Side-chain edits to a minibinder against Allochromatium TonB

The starting design is a 65-residue minibinder with one strand and three helices, modelled against the energy transducer TonB from Allochromatium. Its strand pairs with the edge of a target sheet, and its helices cover the largely hydrophobic surface alongside. All structures and outcomes here come from structure prediction, and binding has not been measured.

Target sequence: MTALQRAIARHQHYPAGARRHGQTGVATLAFVIESDGRLSQIRLAQSSGHASLDQAALQALARLGRFDPIPKSIGRSRWSLRIPIRFDLK

Starting design: MSKKRKVKVEFGEDSLASFLNDDDFAEMLKEMRKKGMSAEAVVKEVLKFLKAQMKKLQEVFEAEE

Predicted starting complex, target first:
Amino acid sequence: MTALQRAIARHQHYPAGARRHGQTGVATLAFVIESDGRLSQIRLAQSSGHASLDQAALQALARLGRFDPIPKSIGRSRWSLRIPIRFDLK
Amino acid sequence: MSKKRKVKVEFGEDSLASFLNDDDFAEMLKEMRKKGMSAEAVVKEVLKFLKAQMKKLQEVFEAEE
Repeated sequence: MTALQRAIARHQHYPAGARRHGQTGVATLAFVIESDGRLSQIRLAQSSGHASLDQAALQALARLGRFDPIPKSIGRSRWSLRIPIRFDLK
Repeated sequence: MSKKRKVKVEFGEDSLASFLNDDDFAEMLKEMRKKGMSAEAVVKEVLKFLKAQMKKLQEVFEAEE
């Protein structure tokens, strides 16, 4: 393995500075809030134009996994929503 | 660079309009009106709840270091 190959591998792991394309955009996610707050049917309703941003949005919502339970005053057992998630480099 | 890509969860354009066009929201209005709530009060309760949940989602993005 050459010194050049090692340098390339190190640059691939360069922290914080690996800003490949300066990608920005808005990914719109669709999902359902169940009465207990669980999130289901998480899907991409509109692409941001960049698959990496779309995947980051989907993964974040899936990691959250749930909201607070729907308040009784709202009177819903299920709630279908769309939300925009904006990715910005500033 | 230590700074991360800034992510904001946006609740479209101060977006009563997107809620008013949702069939699920129309059913919600019917149920809350049975309890004597005005349409304005219903919208405020819905927005209050959703804004709190969007803050939770925002925190997930901020914790993904």

Binder Lys6, Lys8 and Glu10 form backbone hydrogen bonds with target Asp88, Arg86 and Pro84, while binder Val7 and Val9 rest on target Phe87 and Ile85. In the first two binder helices, Phe19 meets target Trp79, and Met28 and Met32 meet target Ile74. The third helix runs from target Ile74 and Trp79, past Phe67 and Asp68, to the target helix bearing Ala60 and Leu64. Each design below is compared with its parent, the best design up to that point.

The first design carries Leu47→Arg, at a third-helix position with no lasting contact with the target. It is predicted to bind more tightly and becomes the parent. Arg47 makes no lasting contact either, so the contacts do not explain the gain. A charged side chain may simply suit this position better than a hydrophobic one.

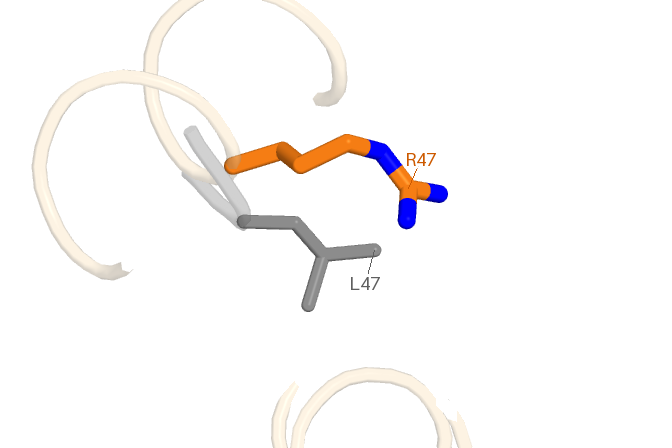
Leu47→Arg, with the old side chain in gray and the new in orange; target residues, blue in close-ups, are too distant to appear here. Each close-up shows one of several predicted models, with close polar atoms joined by dashes; a bond that most other predictions lack is treated as absent in the text.

In Met28→Tyr + Glu45→Met, the original methionine lies against target Trp79 and the glutamate against target Ile74. Predicted binding is about the same, and the parent is kept. Tyr28 hydrogen-bonds to the backbone of target Ile74 and touches Arg76, while Met45 meets target Ser73 and Ile74. However, binder positions 28, 49 and 50 all lose contact with target Trp79, which may offset these additions.

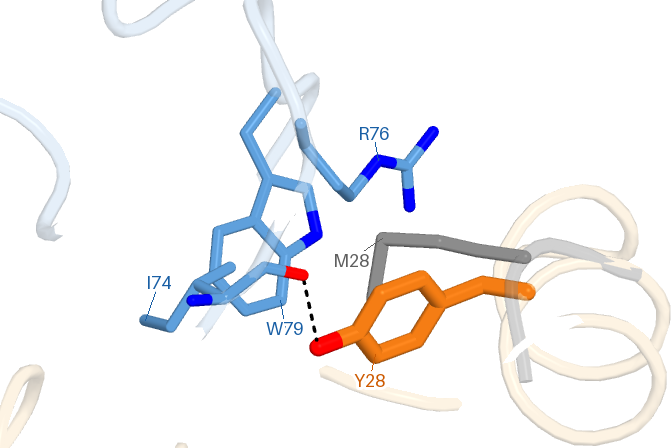
Met28→Tyr, shown with target Ile74, Arg76 and Trp79.

Lys56→Asn + Leu57→Ala + Phe61→Arg alters the third helix. In the parent, Lys56 forms a salt bridge with target Asp68, Leu57 contacts target Leu61 and Leu64, and Phe61 sits on target Ala57, Ala60 and Ile85. The design is predicted to bind far more weakly and is dropped. The binder can no longer be placed reliably on the target. Shrinking one hydrophobic side chain and putting a charge on another probably undermines the helix's hold on this nonpolar patch, although no single edit can be blamed.

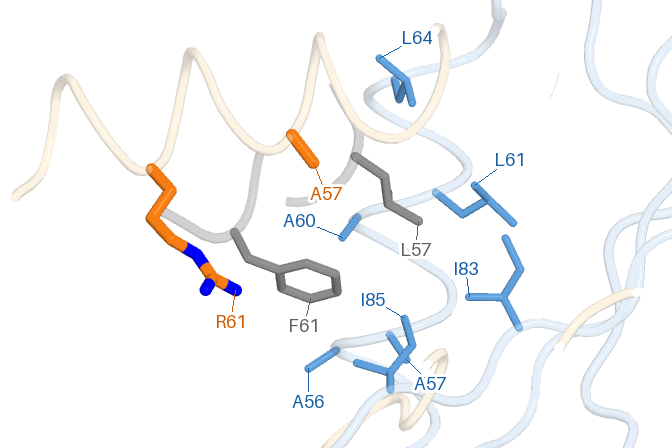
Leu57→Ala + Phe61→Arg laid onto the parent's pose, with target Ala56, Ala57, Ala60, Leu61, Leu64, Ile83 and Ile85.

Lys6→Arg + Phe61→Tyr changes the same phenylalanine along with a strand lysine that pairs with target Asp88 and lies near the like charge of target Lys90. This design is predicted to bind more weakly, so the parent stays. Arg6 keeps the backbone bond, Tyr61 trades target Ala57 and Ile85 for Ala56 and Phe87, and binder Glu10 loses its packing against target Pro84. The displaced ring or the bulkier positive residue beside Lys90 could be responsible.

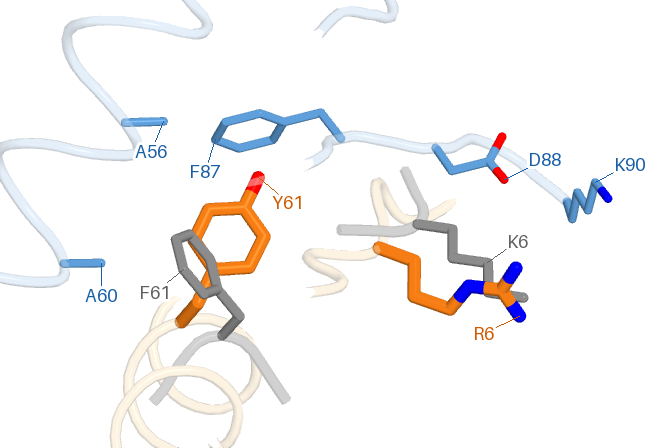
Lys6→Arg + Phe61→Tyr, with the parent laid onto the new pose beside target Ala56, Ala60, Phe87, Asp88 and Lys90.

Ser15→Gln + Glu64→Gln replaces a first-helix serine that only grazes target Pro84 and a third-helix glutamate that forms a salt bridge with target Arg63. The prediction is for tighter binding, and both edits are carried forward. Gln15 now rests against Pro84, while Gln64 stays against Arg63 without the salt bridge. The longer reach at position 15 is a plausible source of the gain, though the edits are not separated.

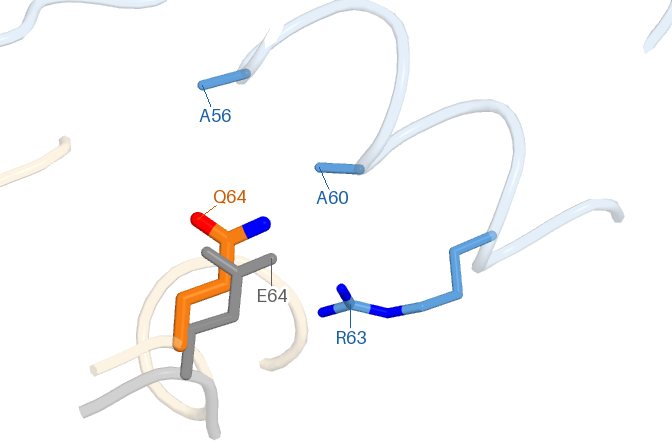
Glu64→Gln, shown with target Ala56, Ala60 and Arg63.

In Lys3→Met + Leu50→Val, the lysine lies in the N-terminal loop and brushes target His21, and the third-helix leucine contacts target Trp79. The result is predicted to bind more weakly and is set aside. Met3 finds no stable partner, and Val50 still reaches Trp79. The contacts reveal little, but valine is shorter than leucine and less favorable in a helix, which may matter.

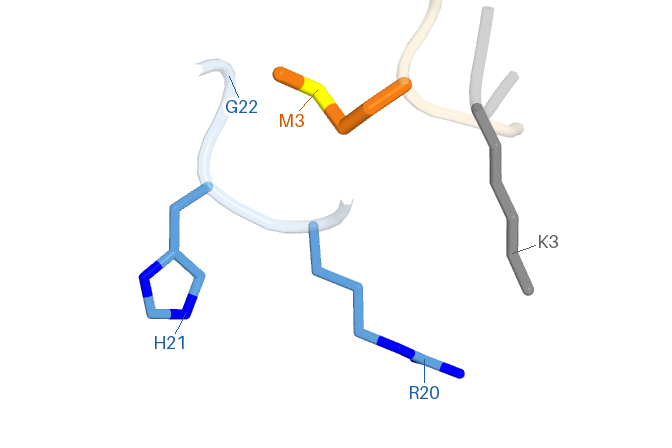
Lys3→Met, shown with target Arg20, His21 and Gly22.

Phe19→Val changes a first-helix residue that lies across target Trp79 and Leu81. Modelled binding is weaker, and the parent is retained. Val19 only skims target Leu81 and Ile83, and the binder shifts, gaining some third-helix contacts but losing the backbone bond between its Glu10 and target Pro84. Valine appears too short to fill this site in the original pose.

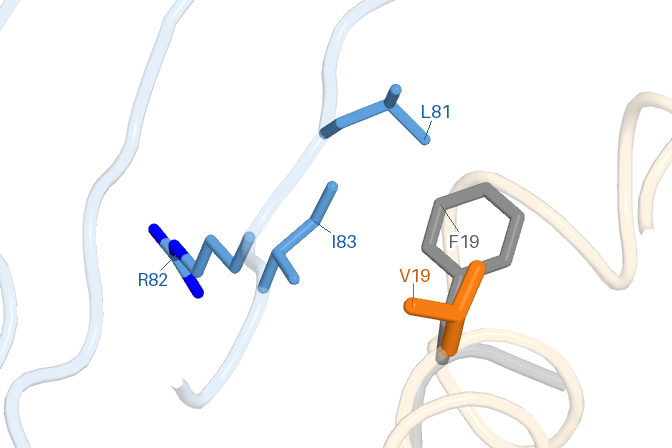
Phe19→Val, with the parent laid onto the new pose beside target Leu81, Arg82 and Ile83.

Ser2→Lys + Leu50→Met alters a loop serine with no regular target contact and the leucine beside target Trp79. The pair is predicted to bind more weakly and is not kept. Lys2 comes just within reach of target Lys90, and Met50 touches target Leu81 as well as Trp79. The added contact does not account for the loss, which might reflect methionine's flexibility or repulsion between the lysines.

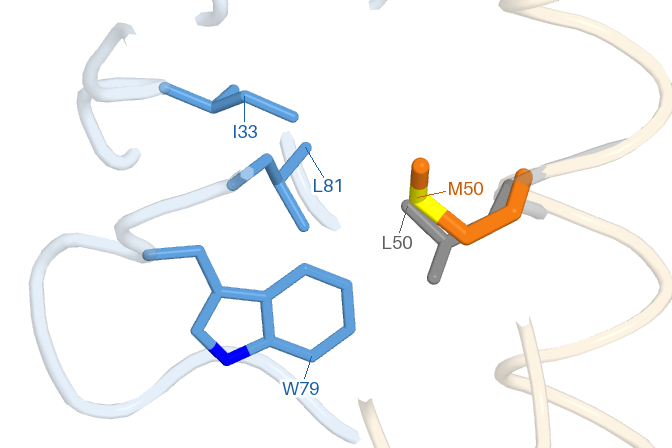
Leu50→Met, shown with target Ile33, Trp79 and Leu81.

Lys6→Val + Lys8→Arg + Glu45→Lys changes the strand residues paired with target Asp88 and Arg86, together with the third-helix residue against target Ile74. Predicted to bind more tightly, this design becomes the parent. The backbone bonds and the Ile74 contact persist, and binder Leu50 now reaches target Leu81. Valine favors strands and removes a positive charge beside target Lys90, which offers a reasonable explanation, but the credit belongs to the edits as a group.

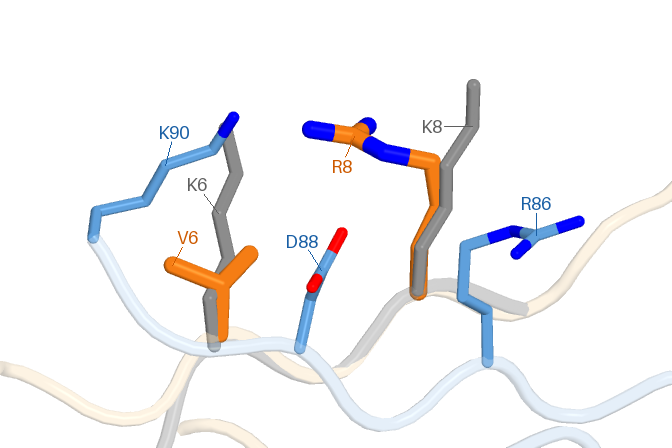
Lys6→Val + Lys8→Arg, with the parent laid onto the new pose beside target Arg86, Asp88 and Lys90.

In Glu31→Lys + Lys45→Asn + Phe61→Tyr, the second-helix glutamate has no consistent target partner, the lysine touches target Ile74, and the phenylalanine sits on target Ala57, Ala60 and Ile85. Computed binding is essentially unchanged, and the parent stands. Asn45 and Tyr61 keep those contacts, and the tyrosine adds a hydrogen bond to the backbone of Ala57. Tyrosine can evidently fit here, although its new bond may only repay the cost of taking a hydroxyl out of water.

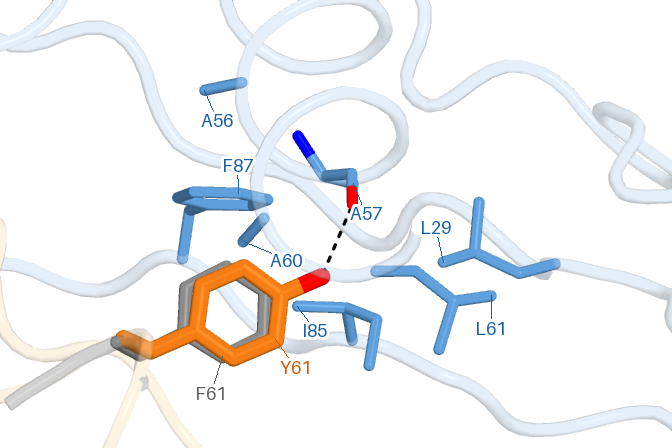
Phe61→Tyr, shown with target Leu29, Ala56, Ala57, Ala60, Leu61, Ile85 and Phe87.

Lys4→Arg + Val7→Met lies within the binder strand, where Lys4 makes a backbone bond with target Lys90 and Val7 rests on target Phe87. The design is predicted to bind more weakly and is discarded. Arg4 keeps the bond and Met7 extends to target Ile85, but binder Arg8 now sits close to the like charge of target Arg86. That repulsion, or the loss of a strand-favoring valine, may outweigh the extra contact.

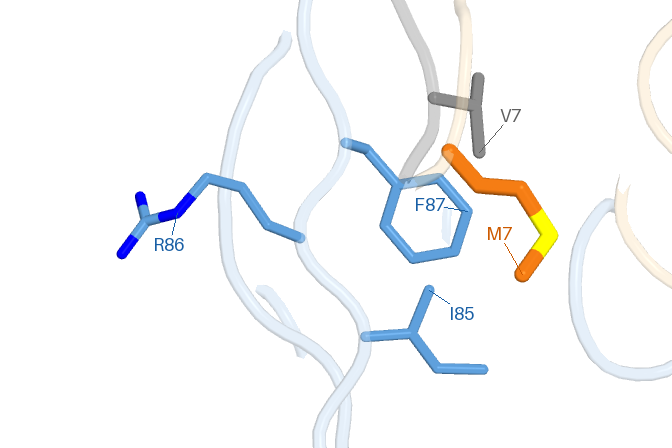
Val7→Met, shown with target Ile85, Arg86 and Phe87.

Phe19→Leu replaces the ring that lies across target Trp79 and Leu81. This edit gives tighter predicted binding and enters the parent. Leu19 holds both contacts, while binder Gln15, Phe25 and Met28 gain contacts with target Ile83, Trp79 and Ser77, respectively. Binder Phe11 leaves target Ile83, and binder Gln53 loses a hydrogen bond to target Asp68. Leucine seems to retain the reach that valine lacks while letting its neighbors settle closer than phenylalanine does.

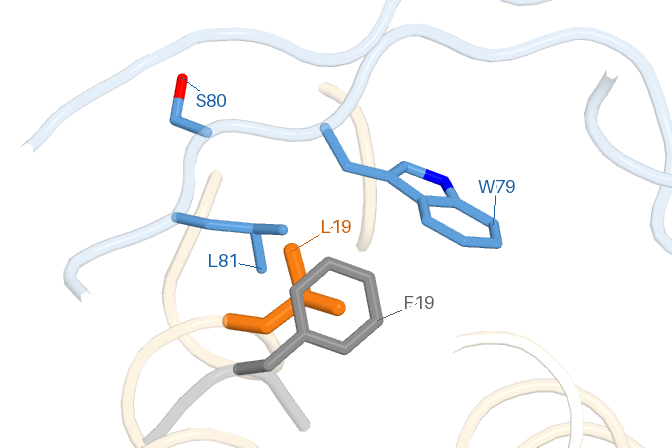
Phe19→Leu, shown with target Trp79, Ser80 and Leu81.

Glu59→Lys reverses a charge at a third-helix position that does not steadily engage the target. Predicted binding hardly changes, and the edit is not adopted. Lys59 also stays clear of the target, which probably explains why its charge matters little.

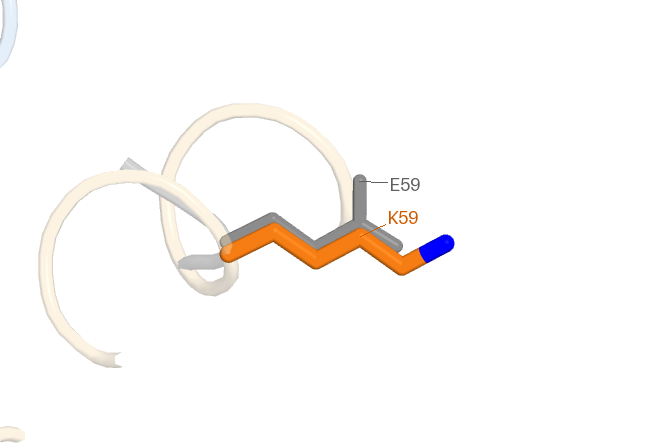
Glu59→Lys, with no target residue near enough to be drawn.

Met54→Trp changes a third-helix residue lodged against target Phe67 and Ile83. The design is predicted to bind far more weakly, and methionine stays. Trp54 keeps both partners and reaches target Phe31, but binder Glu10, Gln15 and Val46 lose their packing against target Pro84, Ile83 and Ile74. Such scattered losses suggest that the large ring props the two surfaces apart.

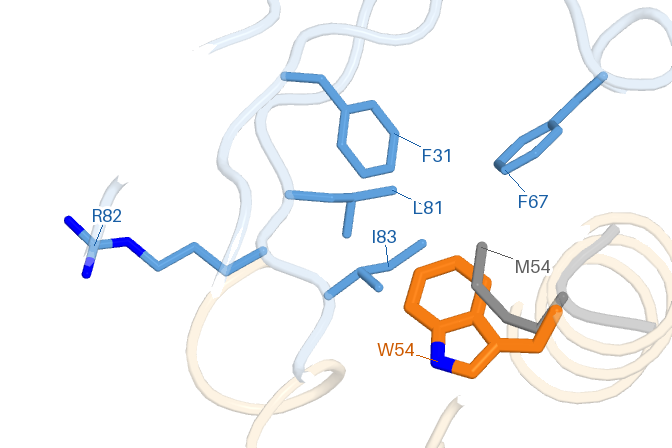
Met54→Trp, shown with target Phe31, Phe67, Leu81, Arg82 and Ile83.

Leu57→Thr alters the residue spanning target Ala60, Leu61 and Leu64. Weaker binding is predicted, leaving the parent in place. Thr57 reaches only Leu64, and nearby binder Phe61 loses contact with target Phe87. A short, partly polar side chain probably covers this hydrophobic patch poorly, consistent with the earlier design containing Leu57→Ala.

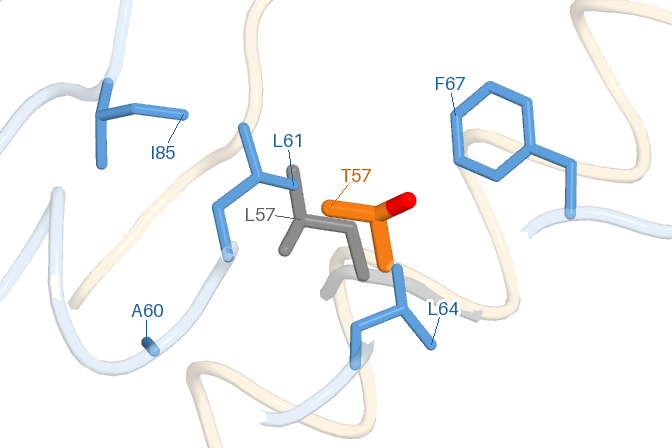
Leu57→Thr, shown with target Ala60, Leu61, Leu64, Phe67 and Ile85.

Lys3→Asn changes the loop lysine, which in this parent lies against target Lys90. The design is expected to bind about as tightly, and the parent is kept. Asn3 makes only glancing contact with target Leu89 and Lys90, suggesting that the lysine's contact contributes little.

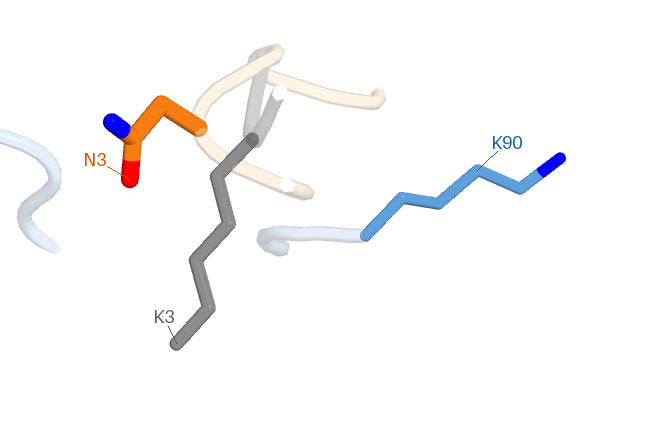
Lys3→Asn, shown with target Lys90.

Lys56→Tyr replaces the third-helix lysine that forms a salt bridge with target Asp68. Modelled binding stays about level, so lysine is retained. Tyr56 hydrogen-bonds to Asp68 and leans on target Leu64, and these interactions appear to compensate for the lost salt bridge.

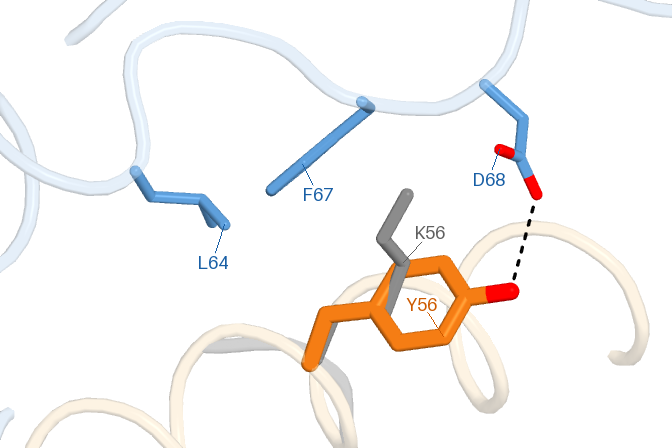
Lys56→Tyr, shown with target Leu64, Phe67 and Asp68.

The best design overall carries Lys6→Val + Lys8→Arg + Ser15→Gln + Phe19→Leu + Glu45→Lys + Leu47→Arg + Glu64→Gln. It is predicted to bind far more tightly than the starting design, and its interface is modelled with confidence.

Final design: MSKKRVVRVEFGEDQLASLLNDDDFAEMLKEMRKKGMSAEAVVKKVRKFLKAQMKKLQEVFEAQE

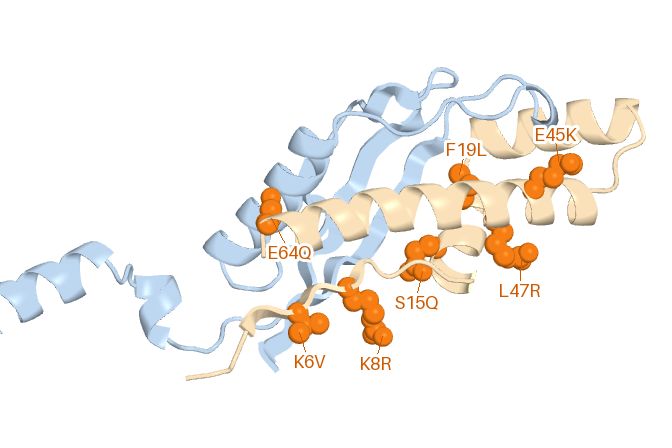
The whole final complex, with the target in pale blue, the binder in pale orange and the side chains that differ from the start as orange spheres.

Against this target, the predictions favor a binder strand whose backbone pairs with target Pro84 through Lys90. The best design has valines at binder positions 7 and 9 over target Phe87 and Ile85, an uncharged valine at position 6 beside target Lys90, and Glu10 opposite target Arg86. Along the third helix, the predictions favor hydrophobic side chains of matched size: Leu50 at target Trp79 and Leu81, Met54 at target Phe67 and Ile83, and Leu57 and Phe61 against the target helix around Ala60. Binder Val46, Phe49 and Gln53 also line this interface, though no edit tests them. In the first helix, leucine is preferred to phenylalanine or valine at position 19, and glutamine at position 15 reaches target Ile83 and Pro84.

The salt bridges from binder positions 56 and 64 appear replaceable, position 59 accepts either charge, and position 47 does better with arginine than leucine despite lying outside the interface. The predictions argue most directly against tryptophan at position 54 and short side chains at positions 19 and 57, and, from combined edits only, against arginine at position 61, methionine at position 7, and valine or methionine at position 50. They favor side chains that fill their own site while leaving the strand pairing and neighboring contacts intact.